Editing a minibinder against an HNH endonuclease

The target was an HNH endonuclease, or possibly one domain of it. Its binding site combined proline-containing loops, short stretches of strand and a helical surface bearing a tryptophan, with charged residues around the edge. All structures and outcomes here were model predictions, and experiments might show different effects on binding.

Target sequence: MSAPQARPQRPAPGTRPQGLRRFAGPRTPQPERCELCGVTVADDNHRHLVDTEKRSLACACTSCSLLFAQPGAGGGRFRTVPDRYLADPDHAFAAAAWDLLQIPVGVAFFFRNAALDRLVALYPSPAGATESELDPVTWQNVLGTSRLAGLLEPDVEALLLHRNEGRTECYLVPIDICYELVGRMRLLWQGFDGGSEARAALQSFFAHVGQRARAVTEGSRP

Starting minibinder, 64 residues: MRRKRTKIQATPPQIMMFIEVLMGAETIEFIDDNTLELTTKDGYRYRVTQNPDDPNEYYIVRIN

Computed backbone of the complex, before any changes:
Amino acid sequence: MSAPQARPQRPAPGTRPQGLRRFAGPRTPQPERCELCGVTVADDNHRHLVDTEKRSLACACTSCSLLFAQPGAGGGRFRTVPDRYLADPDHAFAAAAWDLLQIPVGVAFFFRNAALDRLVALYPSPAGATESELDPVTWQNVLGTSRLAGLLEPDVEALLLHRNEGRTECYLVPIDICYELVGRMRLLWQGFDGGSEARAALQSFFAHVGQRARAVTEGSRP
Amino acid sequence: MRRKRTKIQATPPQIMMFIEVLMGAETIEFIDDNTLELTTKDGYRYRVTQNPDDPNEYYIVRIN
Repeated sequence: MSAPQARPQRPAPGTRPQGLRRFAGPRTPQPERCELCGVTVADDNHRHLVDTEKRSLACACTSCSLLFAQPGAGGGRFRTVPDRYLADPDHAFAAAAWDLLQIPVGVAFFFRNAALDRLVALYPSPAGATESELDPVTWQNVLGTSRLAGLLEPDVEALLLHRNEGRTECYLVPIDICYELVGRMRLLWQGFDGGSEARAALQSFFAHVGQRARAVTEGSRP
Repeated sequence: MRRKRTKIQATPPQIMMFIEVLMGAETIEFIDDNTLELTTKDGYRYRVTQNPDDPNEYYIVRIN
């Protein structure tokens, strides 16, 4: 049996034989469920956990998110992602970090992988997250100058670097938004909506971060 | 200053979106069939080369 005739069979507007698969996936009419206990969660009342073994997110209800915010819960595999956004008004660290990264894009994020006891830097790419190789000795000195790096919780928070029009900024953010950015960029690049959807998504991401971030107050010393 | 070469796996349409969206290319100059140069809004210049043996593999290096 030879291959089907896909091109001459393009349906007229209104009939799409392959369209039914596009309906698998979006859950606009159905709310998410907690992946640990199964209860239904609302968009404004659910949290994420990091699965530290798979490096992925899980949706959790309020009760499970409180449980896994406790130190050592679940043997450390699942960690609740916090909900804080901080900005450093001193841009010197961001500028120095950017000079060391030498990457072709204006966004990167760092997190500490507790299991490996090392810092990981990533940026979005069409294949997902691309890791930037770091010299630990060089980066230890630069990170030692960052107030935000000292506040960073391993595995569940990230330092987000942004270079835009000659300015460099650093935010401390929940890591789930970084994973979501990577996933969104990958999905949009598999489509053919051109660059406008991907560009709009990136702009919305930084607008969201900027709106939520609070400046780290000075004078807080250990 | 040393220039780090970045290797990207992407289809041709994906690499063009990466150049335009994430790299922020303001101008793009096609040098030959597998090489282009671009300038970002921040004034950085890059050369992007497609591997001639793998159309889904690209090398990016800053040239200024």

At the start, the binder's helix laid M17, F18, V21 and L22 against a largely nonpolar target surface that included V105, P126 and W189. To one side, binder D42 and Y44 met target R163. Each variant was made from the best design so far, called the incumbent, and compared with it.

The first variant combined Q9M and F18P. Binder Q9, in the first strand, grazed target P126 and A127, while F18 rested against target P104, V105, S125, P126 and W189. The variant was predicted to bind far more weakly than the incumbent and was dropped. No reliable bound arrangement emerged. Proline tends to disrupt helices, which made F18P the suspect, though the pair could not establish that.

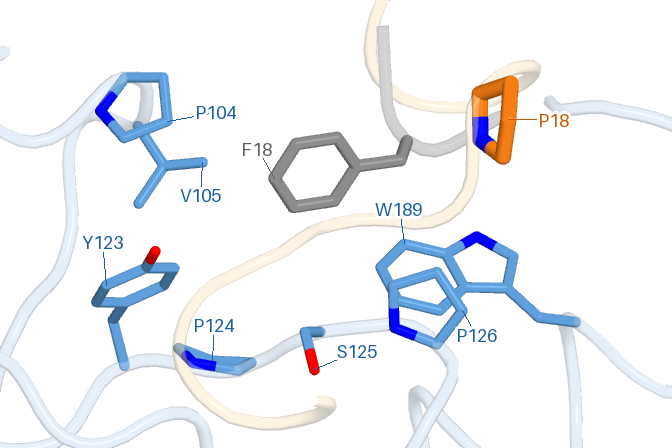
F18P laid onto the earlier design's pose, with the old side chain gray, the new one orange and target residues, including V105, P126 and W189, blue. The close-ups each come from a single predicted structure, whose polar contacts are dashed; the text goes by what most predictions agree on, which may be fewer bonds.

Next came K4S with V21T. Binder K4, in the opening loop, touched target Q102 and hydrogen-bonded to target S132, and V21 lay against target G195, A198 and R199. Modelled binding was essentially unaffected, so the incumbent stayed. S4 only brushed target Q102, while T21 kept target G195 and A198 and hydrogen-bonded to target W189. Threonine is close to valine in shape, which probably let it occupy the same space.

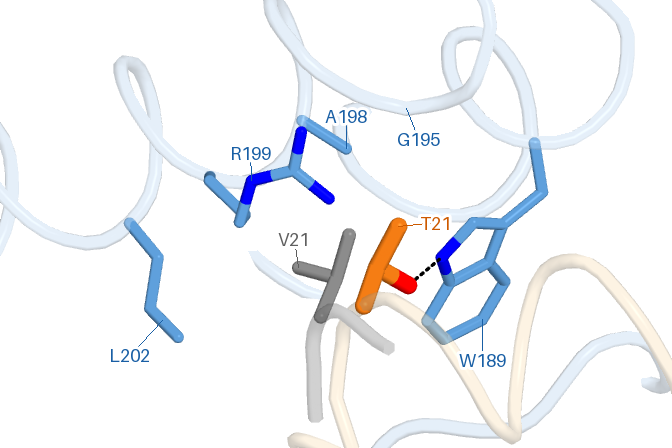
V21T beside target W189, G195, A198 and R199.

F18P was then tried alone, removing the ring that lay between the target's prolines and W189. Computed against the incumbent, the outcome was strongly negative for binding. The binder again could not be placed with confidence, so this edit sufficed to cause a large loss. Proline lacks both the broad ring and the backbone NH that a helix uses for hydrogen bonding, and both may have mattered.

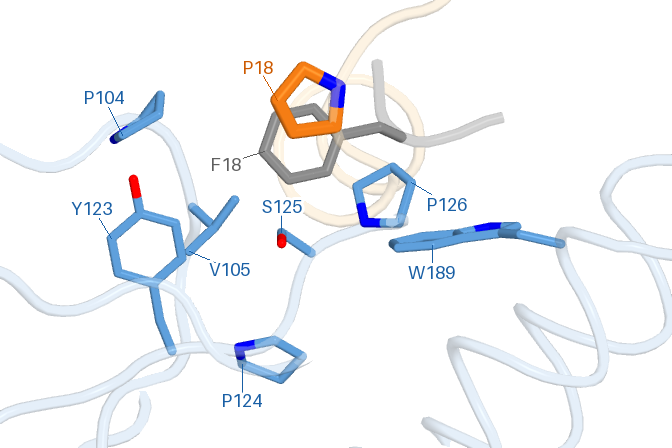
F18P overlaid on the earlier pose, near target P104, P126 and W189.

F18I exchanged the same ring, with its contacts from target P104 to W189, for a branched aliphatic group. With it introduced, the prediction was impaired binding, and phenylalanine stayed. I18 reached only target P126 and W189. Contacts gained elsewhere, including a salt bridge from binder K41 to target E165, evidently did not compensate. Being hydrophobic seemed insufficient here without the breadth to cover the patch.

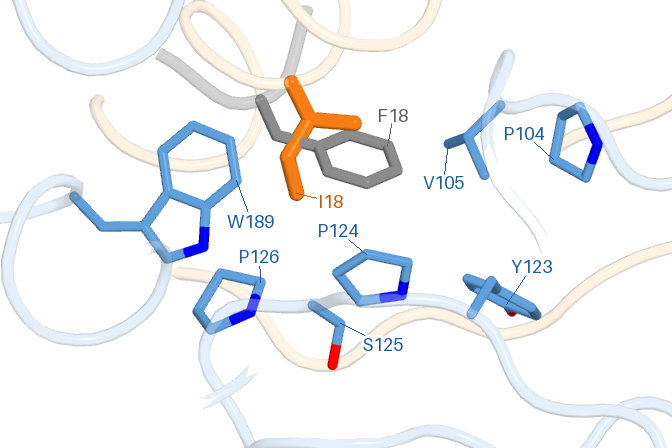
F18I among target V105, S125, P126 and W189.

E20H changed a binder helix residue that only skimmed target R199. All told, the variant was expected to bind about as well as the incumbent, and it was not kept. Histidine skimmed the same arginine, and binder D42 lost its hydrogen bond to the target E165 backbone. Position 20 was probably too peripheral for its charge to matter much.

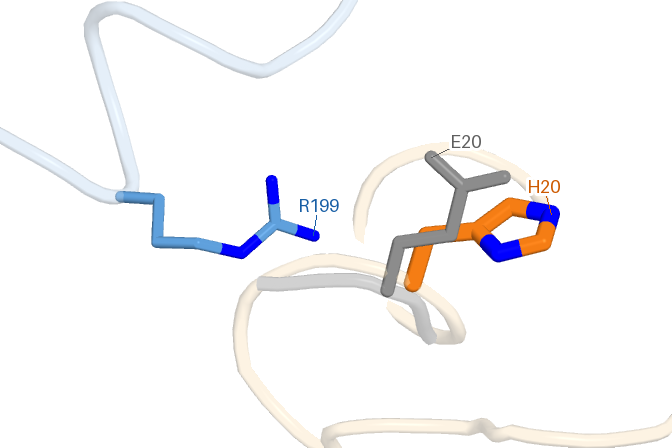
E20H next to target R199.

R2E and Q14E came together. Binder R2, in the opening loop, had slight contact with target Q102, and Q14, in the helix, leaned on target P126. The predicted verdict was improved binding, and both edits entered the incumbent. The glutamates kept those same contacts, while binder D42 lost its bond to the target E165 backbone. The contacts did not explain the gain, and neither edit could be credited alone.

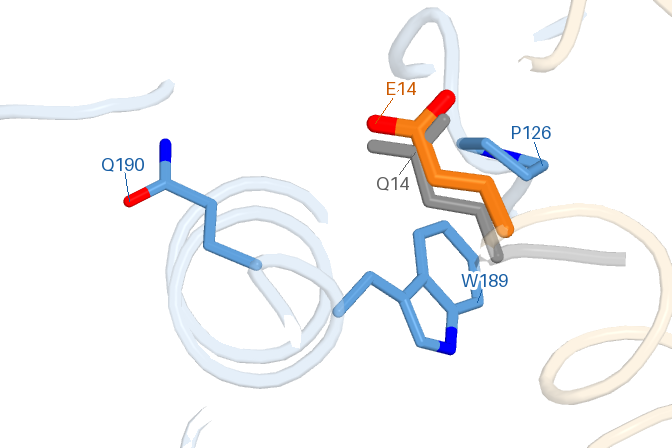
Q14E with target P126, W189 and Q190.

Another variant paired F18I with V21D in the helix. Binder F18 now covered target V105, S125, P126 and W189, and V21 met target G195, A198 and R199. Much weaker binding was predicted, and the pair was discarded. There was no dependable model of the complex. F18I alone had cost less in the starting design, suggesting that aspartate added harm, perhaps by putting a charge where water was scarce.

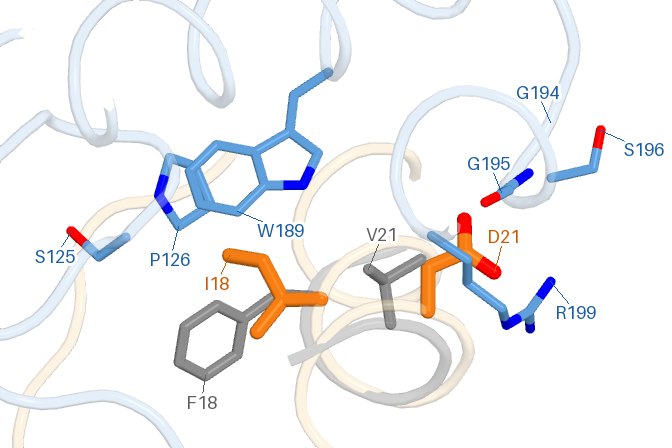
F18I and V21D superimposed on the earlier pose, with target P126, W189, G195 and R199.

Y44R altered the binder's fourth strand, where tyrosine lay against target R163 and hydrogen-bonded to it. Modelled binding was enhanced, and the edit was carried forward. R44 still lay against target R163 despite their like charges. Elsewhere, binder R62 formed a salt bridge with target D99, binder M1 met target L100, and binder E2 made a backbone hydrogen bond with target Q102, while binder K4, D42 and I60 each gave up a contact. The benefit may have come from this wider rearrangement.

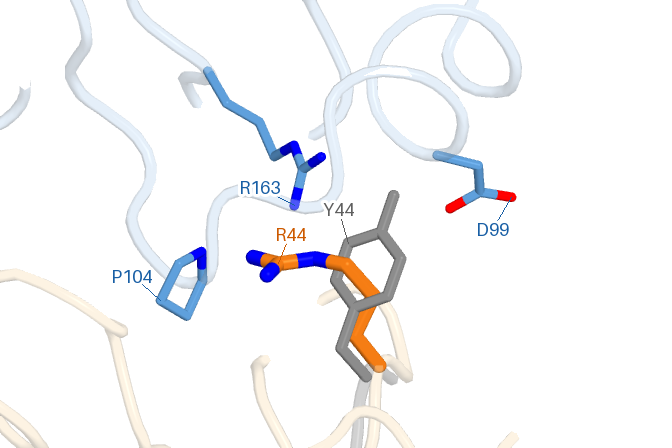
Y44R near target D99, P104 and R163.

R3Y replaced a binder loop arginine that lightly touched target D99 and Q102. Against the incumbent, the computed outcome was flat, and arginine was retained. Y3 kept only a glancing contact with target Q102, so neither side chain seemed to contribute much.

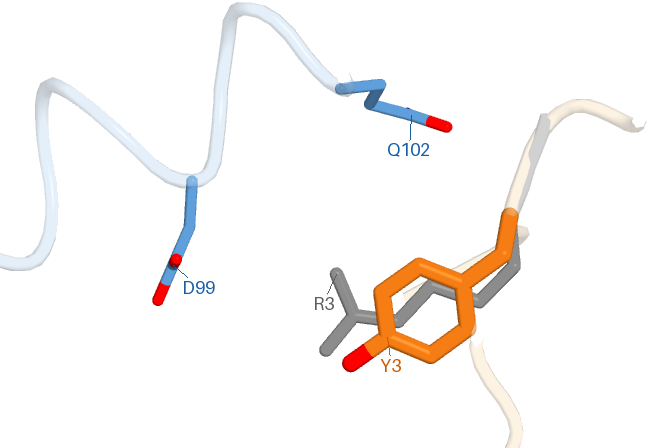
R3Y beside target D99 and Q102.

The same peripheral edit, R3Y, was then combined with M17F, at a helix position where methionine rested on target W189. With both introduced, binding was predicted to suffer, and the incumbent stood. F17 reached target L188, W189 and A198, and binder R44 gained a salt bridge with target D99. Since R3Y alone had been neutral, M17F was the likely cause. A rigid ring may have fitted less comfortably than flexible methionine, even while touching more of the target.

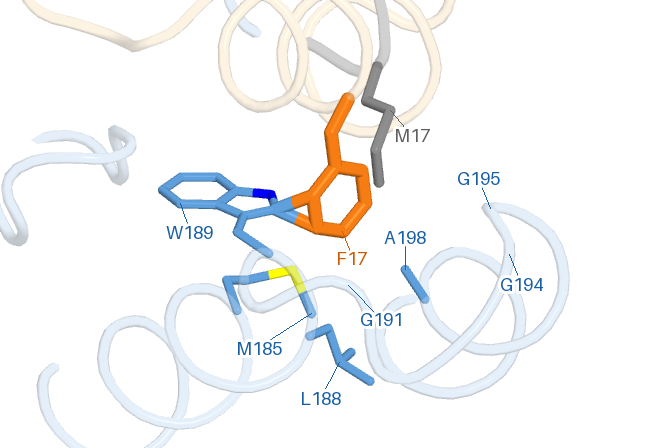
M17F among target L188, W189 and A198.

F18W enlarged the binder ring that sat on target V105, S125, P126 and W189. Overall, this variant was computed to bind more strongly, and it became the incumbent. W18 preserved those contacts, reached target Y123 and hydrogen-bonded to the target P124 backbone. Binder E14 and V21 also settled against target W189. Tryptophan probably won by offering a broader face and a ring NH, consistent with the poorer results for the smaller isoleucine and proline.

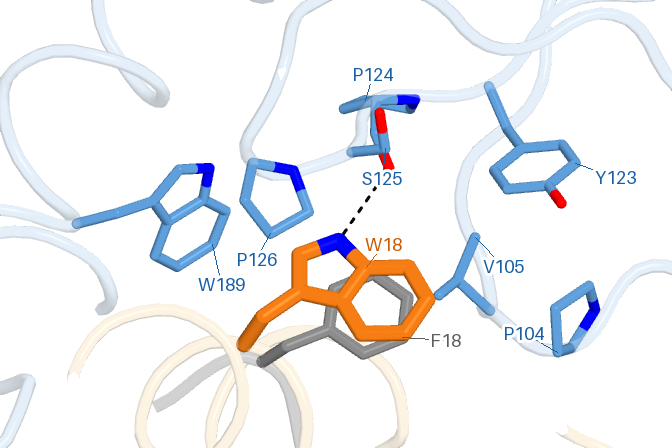
F18W with target V105, Y123, P124, P126 and W189.

R3F and G24I changed two binder loop positions. R3 brushed target D99 and Q102, while G24, just past the helix, had no lasting target contact. The modelled verdict was greatly reduced binding, and neither edit was kept. No trustworthy placement was found. Because position 3 had tolerated tyrosine, suspicion fell on G24I, although it was not isolated. Glycine can adopt backbone angles that isoleucine disfavors, and the loop may have needed them.

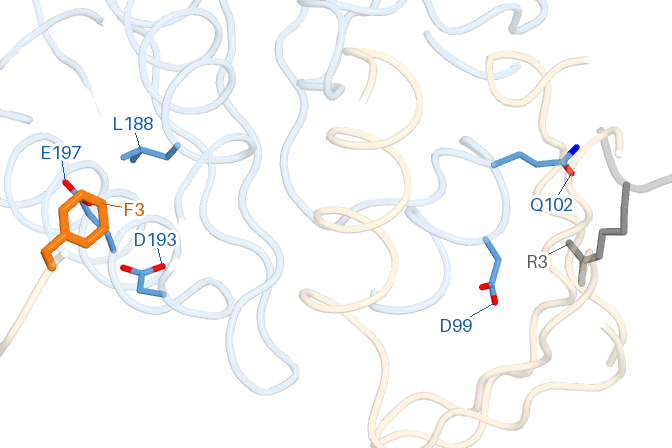
R3F laid onto the earlier pose, with target D99 and Q102.

V21Y was paired with R62N. Binder V21 nestled against target W189, G195, A198 and R199, and R62, in the fifth strand, made the salt bridge with target D99. The variant was expected to bind far more weakly than the incumbent and was set aside. Its position on the target was uncertain. Crowding by tyrosine, loss of the salt bridge, or both could have been responsible.

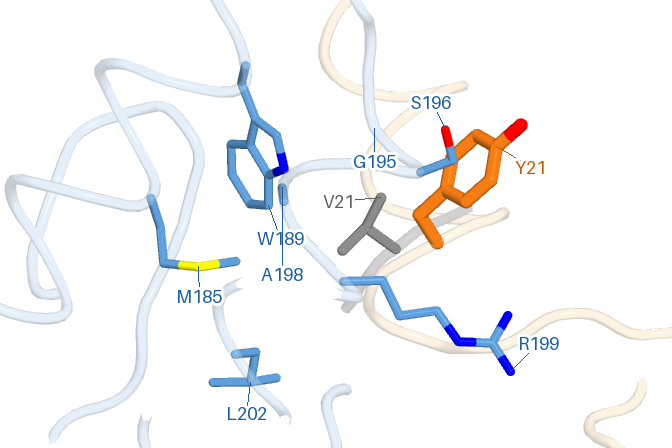
V21Y among target W189, G195, A198 and R199.

A10Y and R44W were examined next. Binder A10, in the loop before the helix, touched target P126, and R44 lay alongside target R163. Predicted binding was sharply diminished, leaving the incumbent in place. The variant gave no convincing complex. Either larger side chain might have obstructed the fit, but their effects could not be separated.

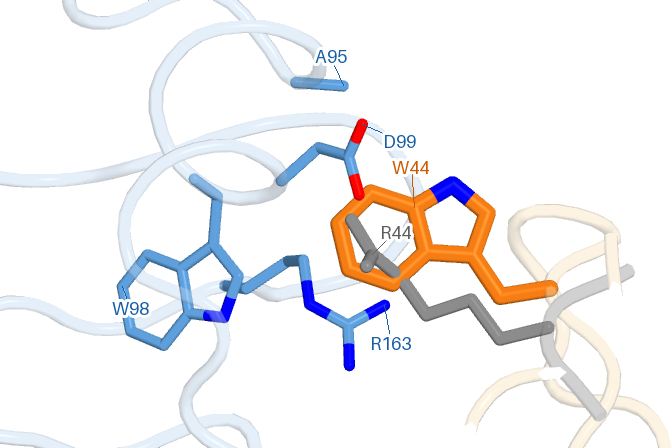
R44W near target W98, D99 and R163.

L22H changed a binder helix residue that contacted target V105, P124, W189 and L202 and shared a backbone hydrogen bond with target G106. Compared with the incumbent, the computed outcome was heavily negative, so leucine remained. No bound geometry could be assigned with confidence. Histidine's polar ring was probably a poor match for this nonpolar pocket, where its nitrogens would shed water with little in return.

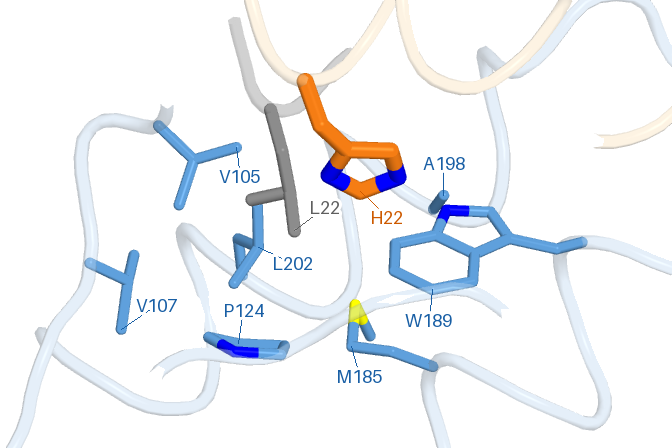
L22H surrounded by target V105, P124, W189 and L202.

T6V came with D42E. Binder T6, in the first strand, grazed target Y123, and D42, in a loop, formed a salt bridge with target R163. With these edits introduced, the prediction was improved binding, and both were adopted. V6 rested on target P104, while E42 kept the salt bridge and hydrogen-bonded to the target G166 backbone. A nonpolar partner for proline and a longer reach for the acid were both plausible benefits, though neither was tested alone.

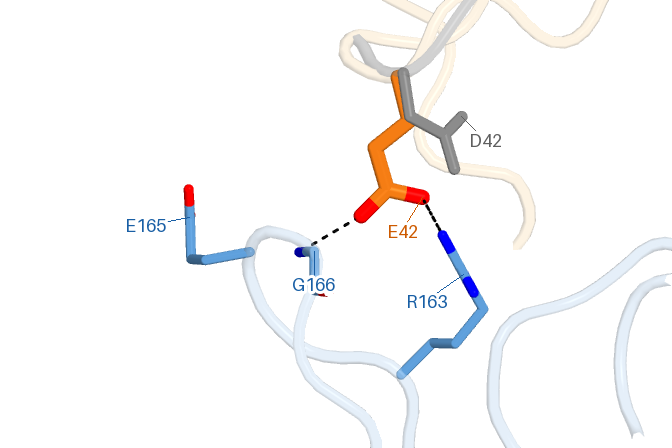
D42E with target R163, E165 and G166.

W18L and V21Y edited the helix together. Binder W18 spanned target V105, Y123 through P126, and W189, while V21 met target W189, G195, A198 and R199. All told, the variant was predicted to bind far more weakly, and it was rejected. L18 kept only target V105 and W189 and had no hydrogen bond to target P124, and Y21 touched only target G195. The pair probably removed bulk where it was useful and added it where there was little room.

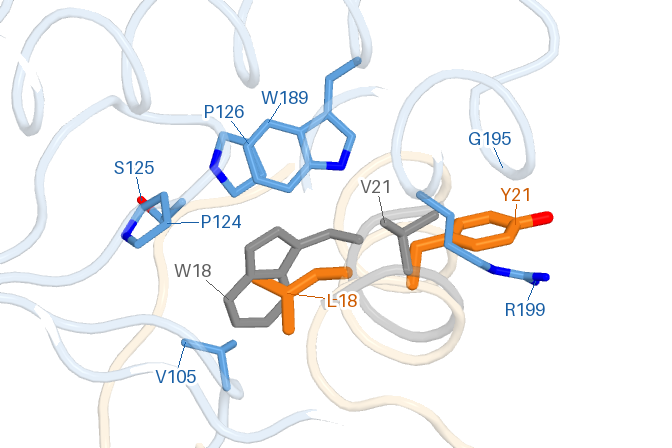
W18L and V21Y with target V105, P124, P126, W189 and G195.

The best design overall carried R2E, T6V, Q14E, F18W, D42E and Y44R. It was predicted to bind far better than the starting design, and its interface was modelled with confidence.

Final sequence: MERKRVKIQATPPEIMMWIEVLMGAETIEFIDDNTLELTTKEGRRYRVTQNPDDPNEYYIVRIN

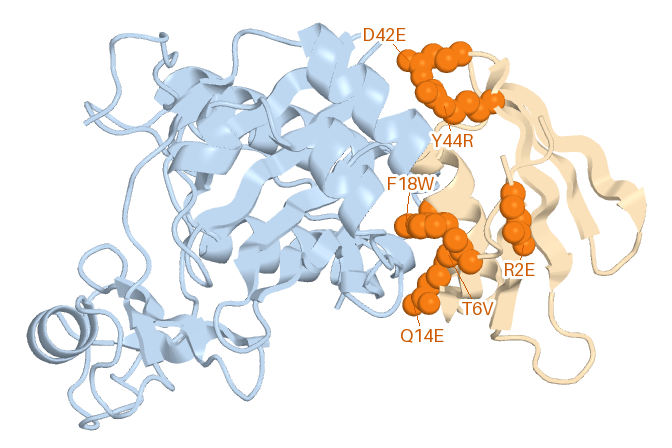
The whole final complex, with the target pale blue, the binder pale orange and the side chains that differ from the start as orange spheres.

For this target, the predictions favored a binder helix with closely fitted hydrophobic side chains. Position 18 did best with tryptophan, which covered the patch around target P126 and bonded to the target P124 backbone. Position 22 favored leucine over histidine, position 17 appeared to prefer methionine to phenylalanine, and position 21 suited a compact residue such as valine or threonine.

Around that core, the favored design placed V6 on target P104 and E14 against target P126 and W189, with a hydrogen bond to target Q190. Binder E42 paired with target R163, and binder R44 and R62 with target D99. Of these supporting residues, only R44 was shown to help by a single edit, while the single edits at binder positions 3 and 20 made little difference. The predictions argued against proline or a smaller side chain at 18 and a polar ring at 22. Less certainly, because the edits came in pairs, they also discouraged charge or bulk at 21, large rings at 10 and 44 together, and giving up G24 or R62.